# A minibinder for the AP2 domain protein of Clostridium thermobutyricum

Target sequence: MKNTYIIKENKAKLIIYSNKYGIIEVIIDADDINKMKDIKWHYQKNKESAYICGRINGKLVRLHRYLLDVTDSSVIIDHIDRNTLNNCKSNLRLATYQENSFNKSIRCDNKSGYSGVRFLKTTGKWVARIKLNKRLVHLGYFYDKKEAILNRQIAEEKLFKEFSTVNKYITDDIKLIEKAWMNLEKRLQGII

Starting binder: MTEREARNALIQAQHGMGMAVLDGDRRAFERAAREGERVLSSFPELLRMHRSFARRMRARFRQ

Modelled complex:
């Protein structure tokens, strides 16, 4: 074994010692150890993502792709819980590029803290937008940040049904949820 | 059923009706509306809100 593994029941921890990031604990299925034990795994982080990587025959491979035997570059493997250190197969799902973009965590340079929602300093309003079939759909302008996020979340229900996380709306205000459904129907007239 | 559970049931009914309108699926809409009527029967204010939303969204199926 080229890394340290700690086994408990049907799961294991892969221990990675990083000079830059300290001790990294990676969760895997215990029965995957035999497949991955002869490779030295490393933690790799850039601006947008972090992954577990190793080298096979001089080529860099990512652990989650290796575990699922995915070589097709058009196929994306999504971490369901958004934790790239959780590489149990139950946490891995094949996705299209569009579905993966939806399931990403909040982008780091977005001041709203939510994808597709921006503050317009000139108007003092929040704008919500969503891309549908390569078309940018404007969901409206809102003085309330939570309302802009809610309208984006409800629009995501139509776009990404199977991978939507929006059943946890940012608010439980029934009147705002009603308004957002009626707004979405209006904004999608003639588009779908 | 608690009031919190009833509010969640209303939100679920709104989701069912909203998706049905966007999909053009009147049968799914009426199913979600009926379920909301049944579940919210003991919560008059929430039932009133449900009926109001159902009426407004049902009108979106015109033509």
């Amino acid at each position: 074994m080229k890394n340290t593994y700690i086994i408990k029941e049907n799961k294991a921890k892969l221990i990675i010692y990083s000079n830059k990031y300290g001790i990294i604990e990676v969760i895997i299925d215990a029965d995957d150890i035999n497949k991955m034990k002869d490779i030295k795994w490393h933690y790799q982080k850039n601006k947008e993502s972090a992954y577990i990587c190793g080298r096979i025959n001089g080529k860099l491979v990512r652990l989650h792709r290796y575990l699922l035997d995915v070589t097709d570059s058009s196929v994306i493997i999504d971490h369901i819980d958004r934790n790239t250190l959780n590489n149990c197969k139950s946490n891995l799902r094949l996705a299209t590029y569009q579905e993966n973009s939806f399931n990403k965590s909040i982008r780091c340079d977005n001041k709203s803290g939510y994808s597709g929602v921006r503050f317009l300093k000139t108007t003092g309003k929040w704008v919500a937008r969503i891309k549908l079939n390569k078309r940018l759909v404007h969901l409206g302008y809102f003085y309330d940040k939570k309302e802009a996020i809610l309208n984006r979340q409800i629009a995501e229900e139509k776009l990404f049904k199977e991978f939507s996380t929006v059943n946890k709306y940012i608010t439980d205000d029934i009147k705002l949820i009603e308004k957002a459904w009626m707004n979405l129907e209006k904004r999608l007239q003639g588009i779908i | 059923m608690t009031e919190r559970e009833a509010r969640n049931a209303l939100i679920q009914a709104q989701h069912g009706m909203g998706m049905a309108v966007l999909d053009g699926d009147r049968r799914a809409f009426e199913r979600a509306a009926r379920e909301g009527e049944r579940v919210l029967s003991s919560f008059p204010e929430l039932l009133r809100m449900h009926r109001s939303f159902a009426r407004r969204m049902r009108a979106r199926f015109r033509q």

Every structure and binding effect described here was predicted by computation rather than measured.

## The contact faces of binder helices 1 and 3

Following p.Ile11Arg and p.Arg56Lys, the complex showed essentially unchanged predicted binding, so the starting design remained the current lead. In binder helix 1, Ile11 had nestled among target Tyr169, Asp172, Ile174 and Ile177, whereas arginine reached only Ile177. In helix 3, Lys56 preserved the salt bridge to target Glu178, although binder Gln14 lost its hydrogen bond to that glutamate.

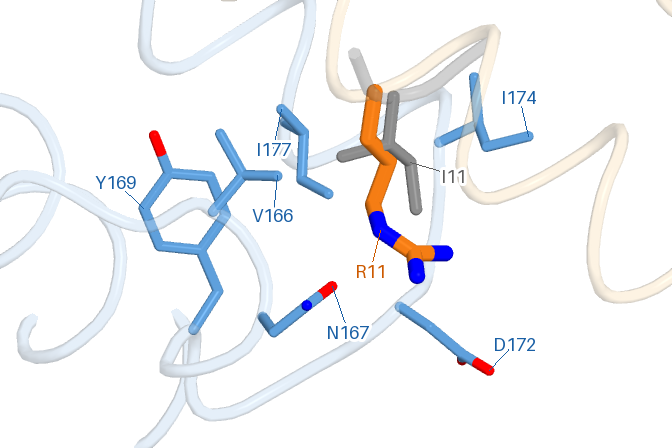
The p.Ile11Arg mutation near target Tyr169, Asp172, Ile174 and Ile177, with the old side chain gray, the new one orange and target residues blue. In every panel, a dashed line is a polar contact in that particular model; the description keeps to bonds found in a majority of the models.

The predicted affinity conferred by p.Met49Val and p.Phe53Tyr fell far below that of the current lead, and no reliable binding arrangement emerged. In helix 3, Met49 had rested against target Ile174 and Lys175, and Phe53 against Glu178 and Trp181. Valine may have been too short, or tyrosine's hydroxyl hard to accommodate.

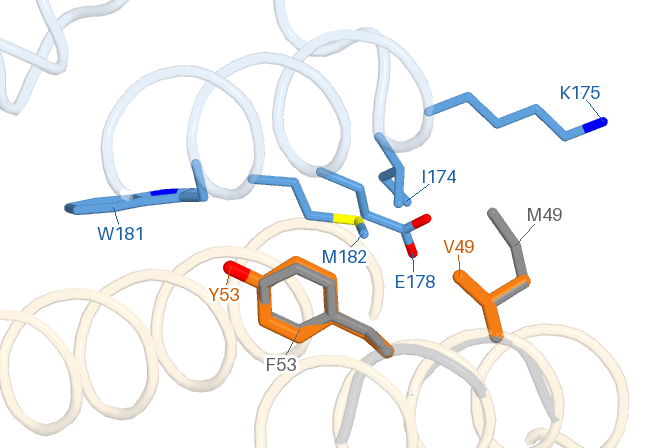
The p.Phe53Tyr and p.Met49Val mutations overlaid on the earlier pose, near target Ile174, Lys175, Glu178 and Trp181.

Per the model, p.Gly18Pro with p.Leu22Ile probably impaired recognition severely. Pro18 pressed against target Trp181, which glycine had only grazed, and Ile22 added target Lys158, Trp181 and Leu188 to leucine's contacts with Leu184 and Glu185. However, binder Met19 lost target Glu157 and Lys161, and binder Asp23 lost its salt bridge to Lys161. Proline, which cannot donate a backbone hydrogen bond, may have distorted helix 1.

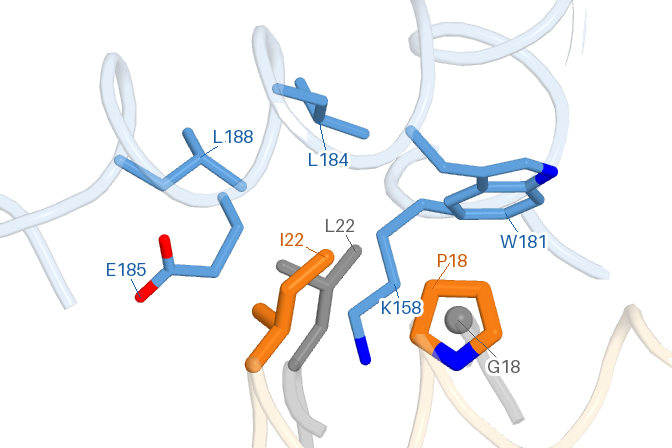
The p.Leu22Ile and p.Gly18Pro mutations beside target Lys158, Trp181, Leu184, Glu185 and Leu188.

## The middle of helix 1 and the neighboring helix 3

After p.Gln14Phe and p.His15Arg, predicted binding improved, and this variant became the current lead. Phe14 traded glutamine's hydrogen bond to target Glu178 for packing against Ile174 and Glu178. Arg15 stayed against target Glu157 and Trp181 while turning histidine's hydrogen bond with Glu157 into a salt bridge. Binder Met57 also reached target Glu185. Both better nonpolar coverage and charge pairing could have contributed.

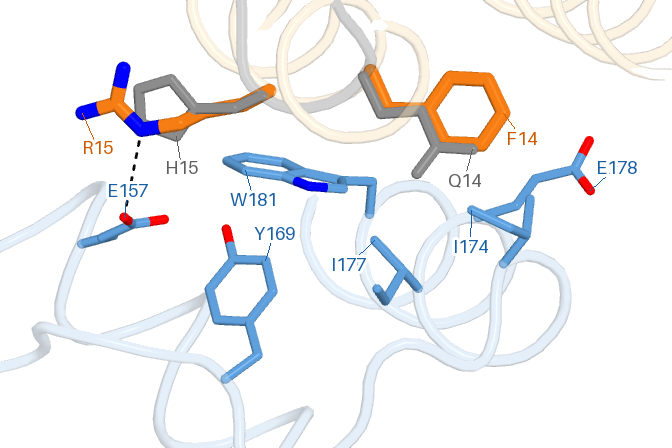
The p.His15Arg and p.Gln14Phe mutations near target Glu157, Ile174, Glu178 and Trp181.

With p.Ile11Tyr and p.Gly18Met, expected affinity trailed the current lead's by a wide margin, and the binder could not be placed with confidence. Both mutations added bulk. Tyrosine may have crowded Ile11's niche between target Tyr169 and Ile177, while methionine may have lacked room beside target Trp181.

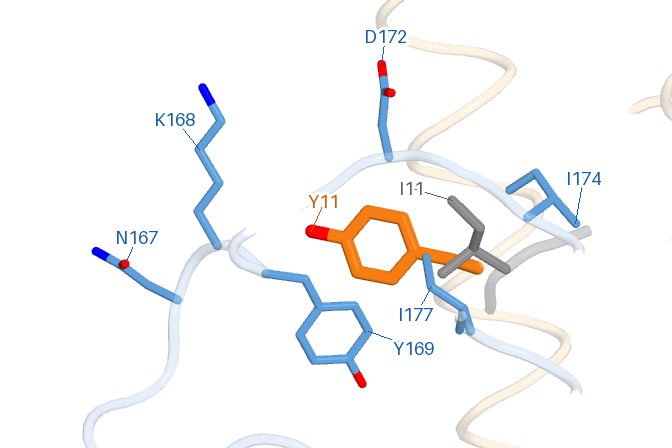
The p.Ile11Tyr mutation near target Tyr169, Asp172, Ile174 and Ile177.

The model suggested that p.Phe53Ile and p.Arg56Met greatly weakened recognition, leaving the docking uncertain. In the current lead, Phe53 lay across target Glu178, Trp181 and Met182, with Arg56 also touching Met182. This step removed both a broad, flat ring and a positive charge near an acidic surface, and either loss could have mattered.

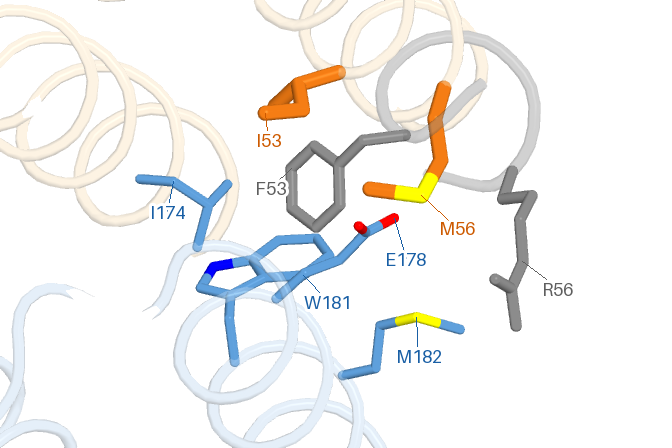
The p.Arg56Met and p.Phe53Ile mutations near target Glu178, Trp181 and Met182.

Following p.Leu10Tyr and p.Arg60Ile, the complex showed sharply impaired predicted binding, without a dependable pose. Leu10 had given target Ile174 a compact, greasy partner, and Arg60, near the binder's C-terminus, had formed a salt bridge with target Glu185. Isoleucine could not supply that charge, and tyrosine may have fitted Ile174 less well.

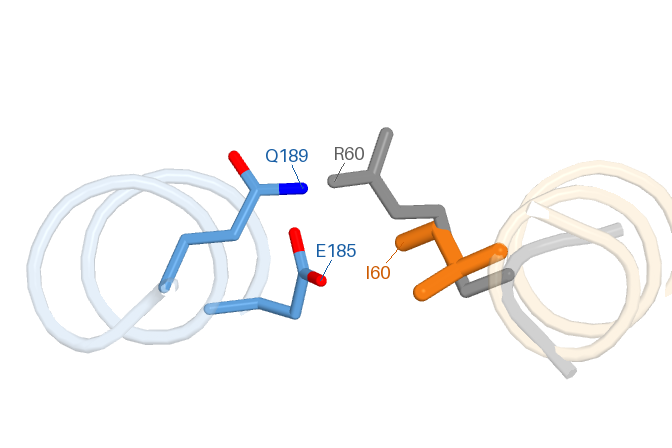
The p.Arg60Ile mutation overlaid on the earlier pose, near target Glu185 and Gln189.

## The target's loops and acidic side chains

The computed affinity conferred by p.Ile11Lys and p.Leu47Ala exceeded that of the current lead, and both mutations were carried forward. Lys11 gave up isoleucine's contacts with target Tyr169 and Ile174 but kept Ile177, reached Val166 and formed a salt bridge with Asp172. Binder Arg15 also gained contact with Val166.

Lysine's hydrocarbon stem and charged tip seemed suited to this mixed surface. Charge alone was probably insufficient, since arginine here had made no such bridge. Position 47, in helix 3, had no persistent target contact before or after, but an indirect contribution remained possible.

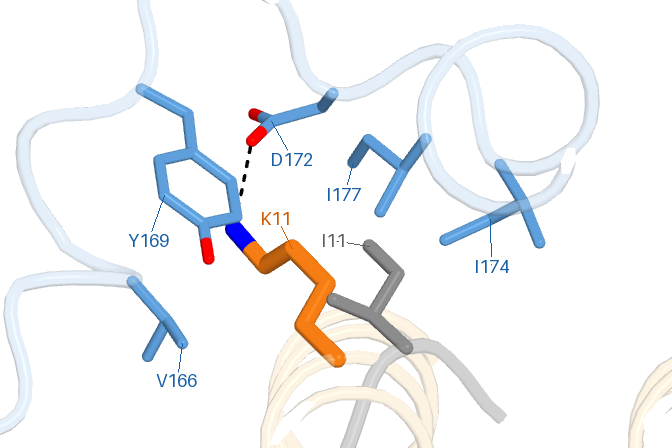
The p.Ile11Lys mutation among target Val166, Tyr169, Asp172, Ile174 and Ile177.

According to the model, p.Met19Ala with p.Arg60Phe probably damaged recognition badly, and no trustworthy complex emerged. Met19 had spanned target Glu157, Lys158, Lys161 and Trp181, a surface that alanine's methyl group could hardly cover. Phenylalanine, like isoleucine before it, could not replace Arg60's salt bridge to target Glu185.

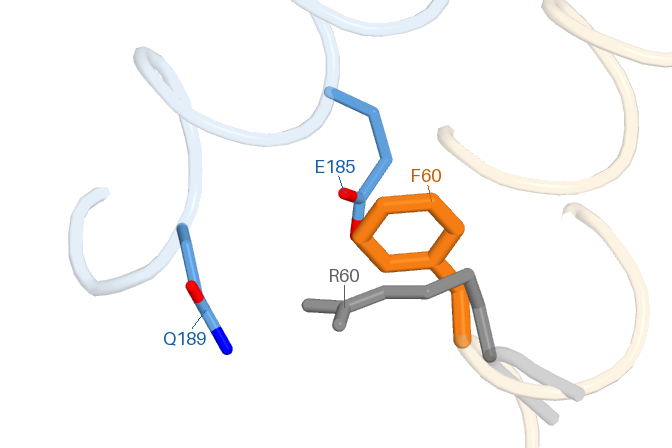
The p.Arg60Phe mutation overlaid on the earlier pose, beside target Glu185 and Gln189.

After p.Arg15Ser and p.Phe53His, predicted binding was much weaker. Arg15 had touched target Glu157, Ser164, Val166 and Trp181, pairing with Glu157's charge and hydrogen bonding to Lys161's backbone. Serine kept only Trp181 and a hydrogen bond to Glu157. His53 gained a hydrogen bond to target Glu178 but lost Trp181, and binder Met57 left target Glu185. Small polar replacements apparently could not make up for the lost reach and packing.

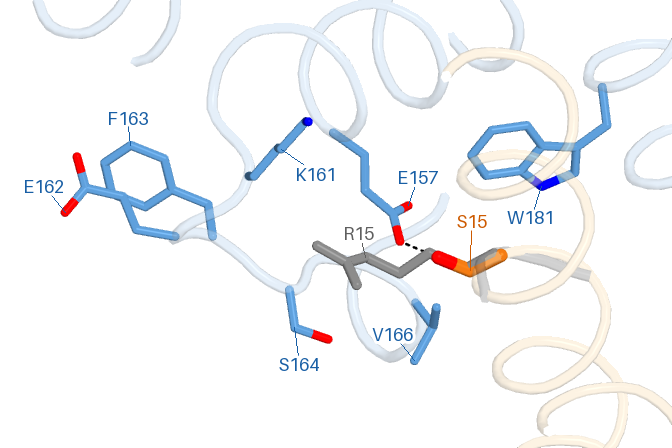
The p.Arg15Ser mutation near target Glu157, Lys161, Ser164, Val166 and Trp181.

The affinity expected from p.Lys11Met and p.Arg15Glu lagged far behind the current lead's, with the binder's position unresolved. Methionine resembled lysine in shape but lacked the charge to pair with target Asp172. Glu15 put a negative charge where arginine had paired with target Glu157, plausibly turning attraction into repulsion.

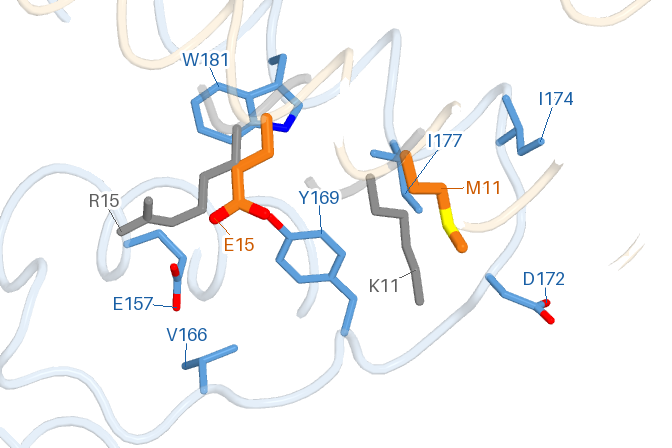
The p.Arg15Glu and p.Lys11Met mutations near target Glu157, Val166, Asp172 and Trp181.

Per the model, p.Lys11Leu and p.Asp23Gln probably cost a great deal of recognition. Leu11 kept target Ile177 but lost Val166 and the salt bridge to Asp172. Gln23 made no lasting contact where aspartate had paired with target Lys158, and binder Met57 lost target Glu185. Binder Arg7 picked up a salt bridge to Asp172, apparently too little compensation.

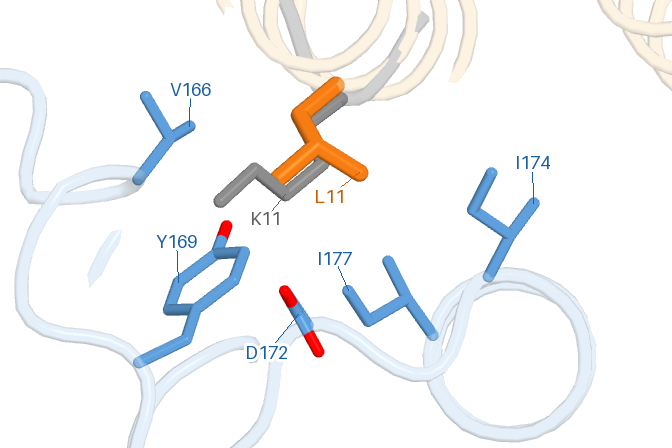
The p.Lys11Leu mutation near target Val166, Asp172 and Ile177.

## Helix 1 and the surface from target Glu157 to Glu185

Following p.Gln12Arg and p.Phe14Arg, predicted binding dropped steeply and the binder shifted on the target. Gln12 had hydrogen bonded to target Ser164 and touched Val166; arginine did neither. Arg14 retained target Ile174 but lost Glu178, despite their opposite charges.

Binder Arg15 found target Tyr169 and Asn167's backbone, and binder Leu22's backbone bonded to target Lys158. Meanwhile, binder Arg7, Leu10 and Lys11 lost their holds on target Asp172, Ile174 and Val166, respectively, suggesting that the early turns of helix 1 had slipped.

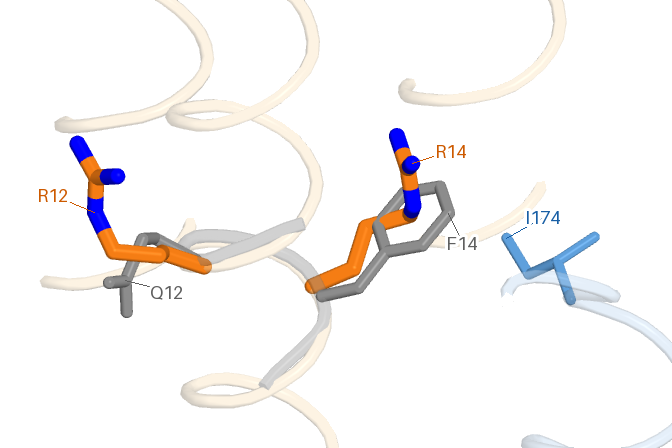
The p.Phe14Arg and p.Gln12Arg mutations with target Ile174, the old binder overlaid on the new pose.

With p.Phe14Asn and p.Arg60Phe, computed affinity was far below the current lead's, and no convincing pose was found. Asparagine offered little nonpolar surface to replace Phe14 against target Ile174 and Glu178. Its own effect was unclear, because p.Arg60Phe, which removed the charge facing target Glu185, had already accompanied a large predicted loss.

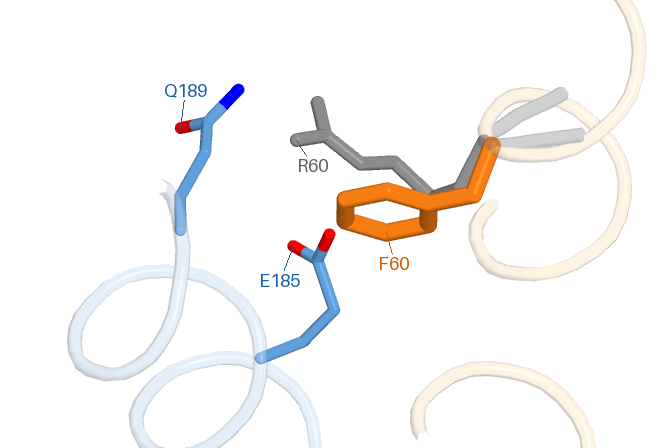
The p.Arg60Phe mutation laid onto the earlier pose, with target Glu185 and Gln189.

The model indicated that p.Met19Arg and p.Glu37Arg strongly impaired recognition. Arg19 kept target Lys161 and Trp181, lost Lys158, and gained a salt bridge to Glu157 and a hydrogen bond to Lys161's backbone. Binder Arg15 lost its own bond to that backbone, so the arginines may have competed. Position 37, in helix 2, made no stable target contact either way, leaving its role unexplained.

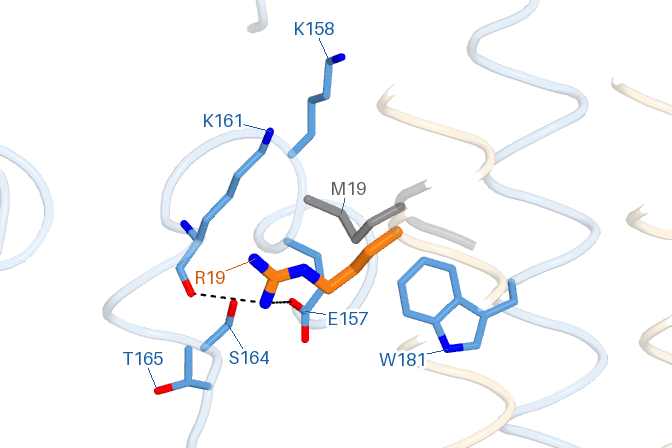
The p.Met19Arg mutation among target Glu157, Lys158, Lys161 and Trp181.

After p.Gln12Ile and p.Arg15Pro, the complex showed far poorer predicted binding and no well-defined arrangement. Isoleucine could not reproduce Gln12's hydrogen bond to target Ser164. Proline removed Arg15's long reach toward target Glu157 and Lys161, and may also have kinked helix 1.

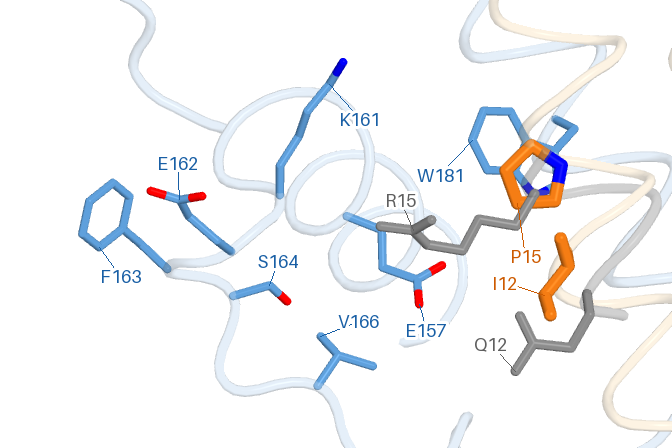
The p.Arg15Pro and p.Gln12Ile mutations near target Glu157, Lys161, Ser164 and Val166.

The predicted affinity conferred by p.Arg7Leu and p.Arg15Glu fell far short of the current lead's, again without a credible docking. Leucine's side chain could not donate Arg7's hydrogen bond to the backbone of target Asp172. Glu15 once more set like charges together at target Glu157, which alone might have explained the loss.

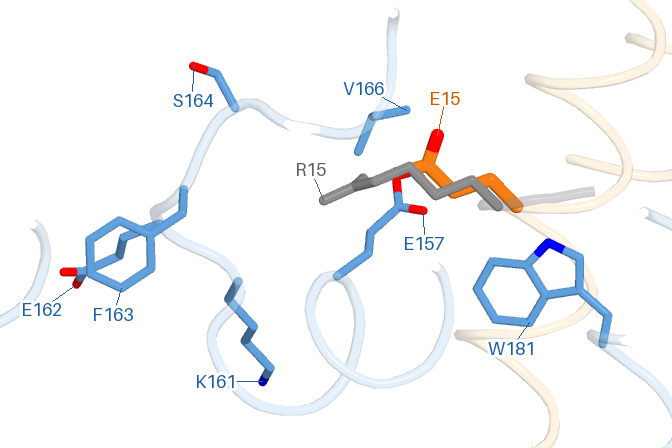
The p.Arg15Glu mutation near target Glu157, Lys161, Ser164 and Trp181.

Per the model, p.Gln12Arg with p.Phe53Trp probably weakened recognition greatly. Arg12 lost the hydrogen bond to target Ser164 and only brushed Val166. Trp53 kept target Glu178 and Trp181 and added Met182, but binder Arg56 lost Met182, and binder Met57 and Arg60 no longer rested against target Glu185. The larger ring may have nudged the end of helix 3 away.

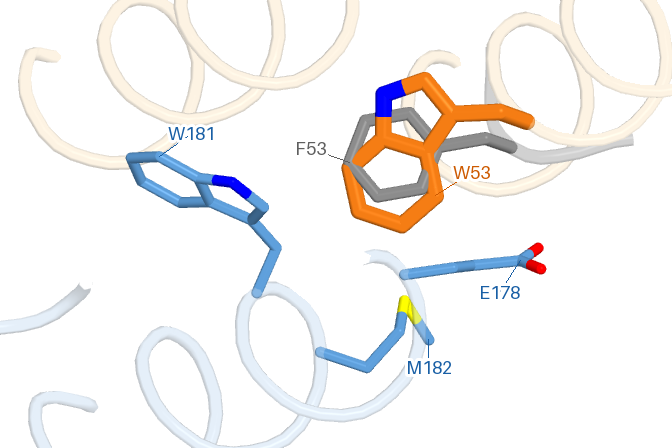
The p.Phe53Trp mutation beside target Glu178, Trp181 and Met182.

## The whole interface

The best design carried p.Ile11Lys, p.Gln14Phe, p.His15Arg and p.Leu47Ala. Its predicted binding was far better than the starting binder's, and its interface was modelled with confidence.

Final binder: MTEREARNALKQAFRGMGMAVLDGDRRAFERAAREGERVLSSFPELARMHRSFARRMRARFRQ

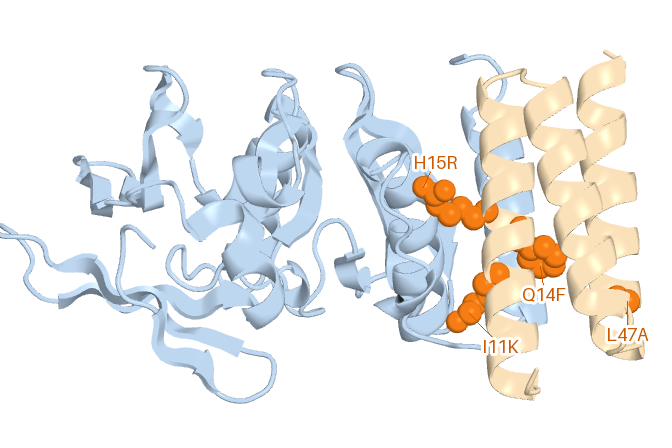
The final complex, with the target pale blue, the binder pale orange and side chains that differ from the start shown as orange spheres.

The predictions favored a nonpolar center ringed by matched charges, although the paired mutations left individual contributions uncertain. In the center, binder Leu10, Phe14 and Met49 covered target Ile174, binder Met19 and Phe53 flanked target Trp181, and binder Leu22 met target Leu184 and Leu188. Phenylalanine appeared the best fit at position 53, where variants carrying tyrosine, isoleucine, histidine or tryptophan all fared much worse.

Around the rim, the predictions favored long, positive binder side chains facing the target's acids: Lys11 at Asp172, Arg15 at Glu157, Arg56 (or possibly lysine) at Glu178, and Arg60 at Glu185. Binder Asp23 complemented target Lys158, while binder Gln12 and Arg7 supplied hydrogen bonds to target Ser164 and the Asp172 backbone.

The same predictions argued against proline in helix 1, bulk at binder position 18, a short or acidic residue at 15, a hydrophobic one at 60, and extra arginines at 12, 14 or 19. New contacts were not enough when neighboring residues lost their own.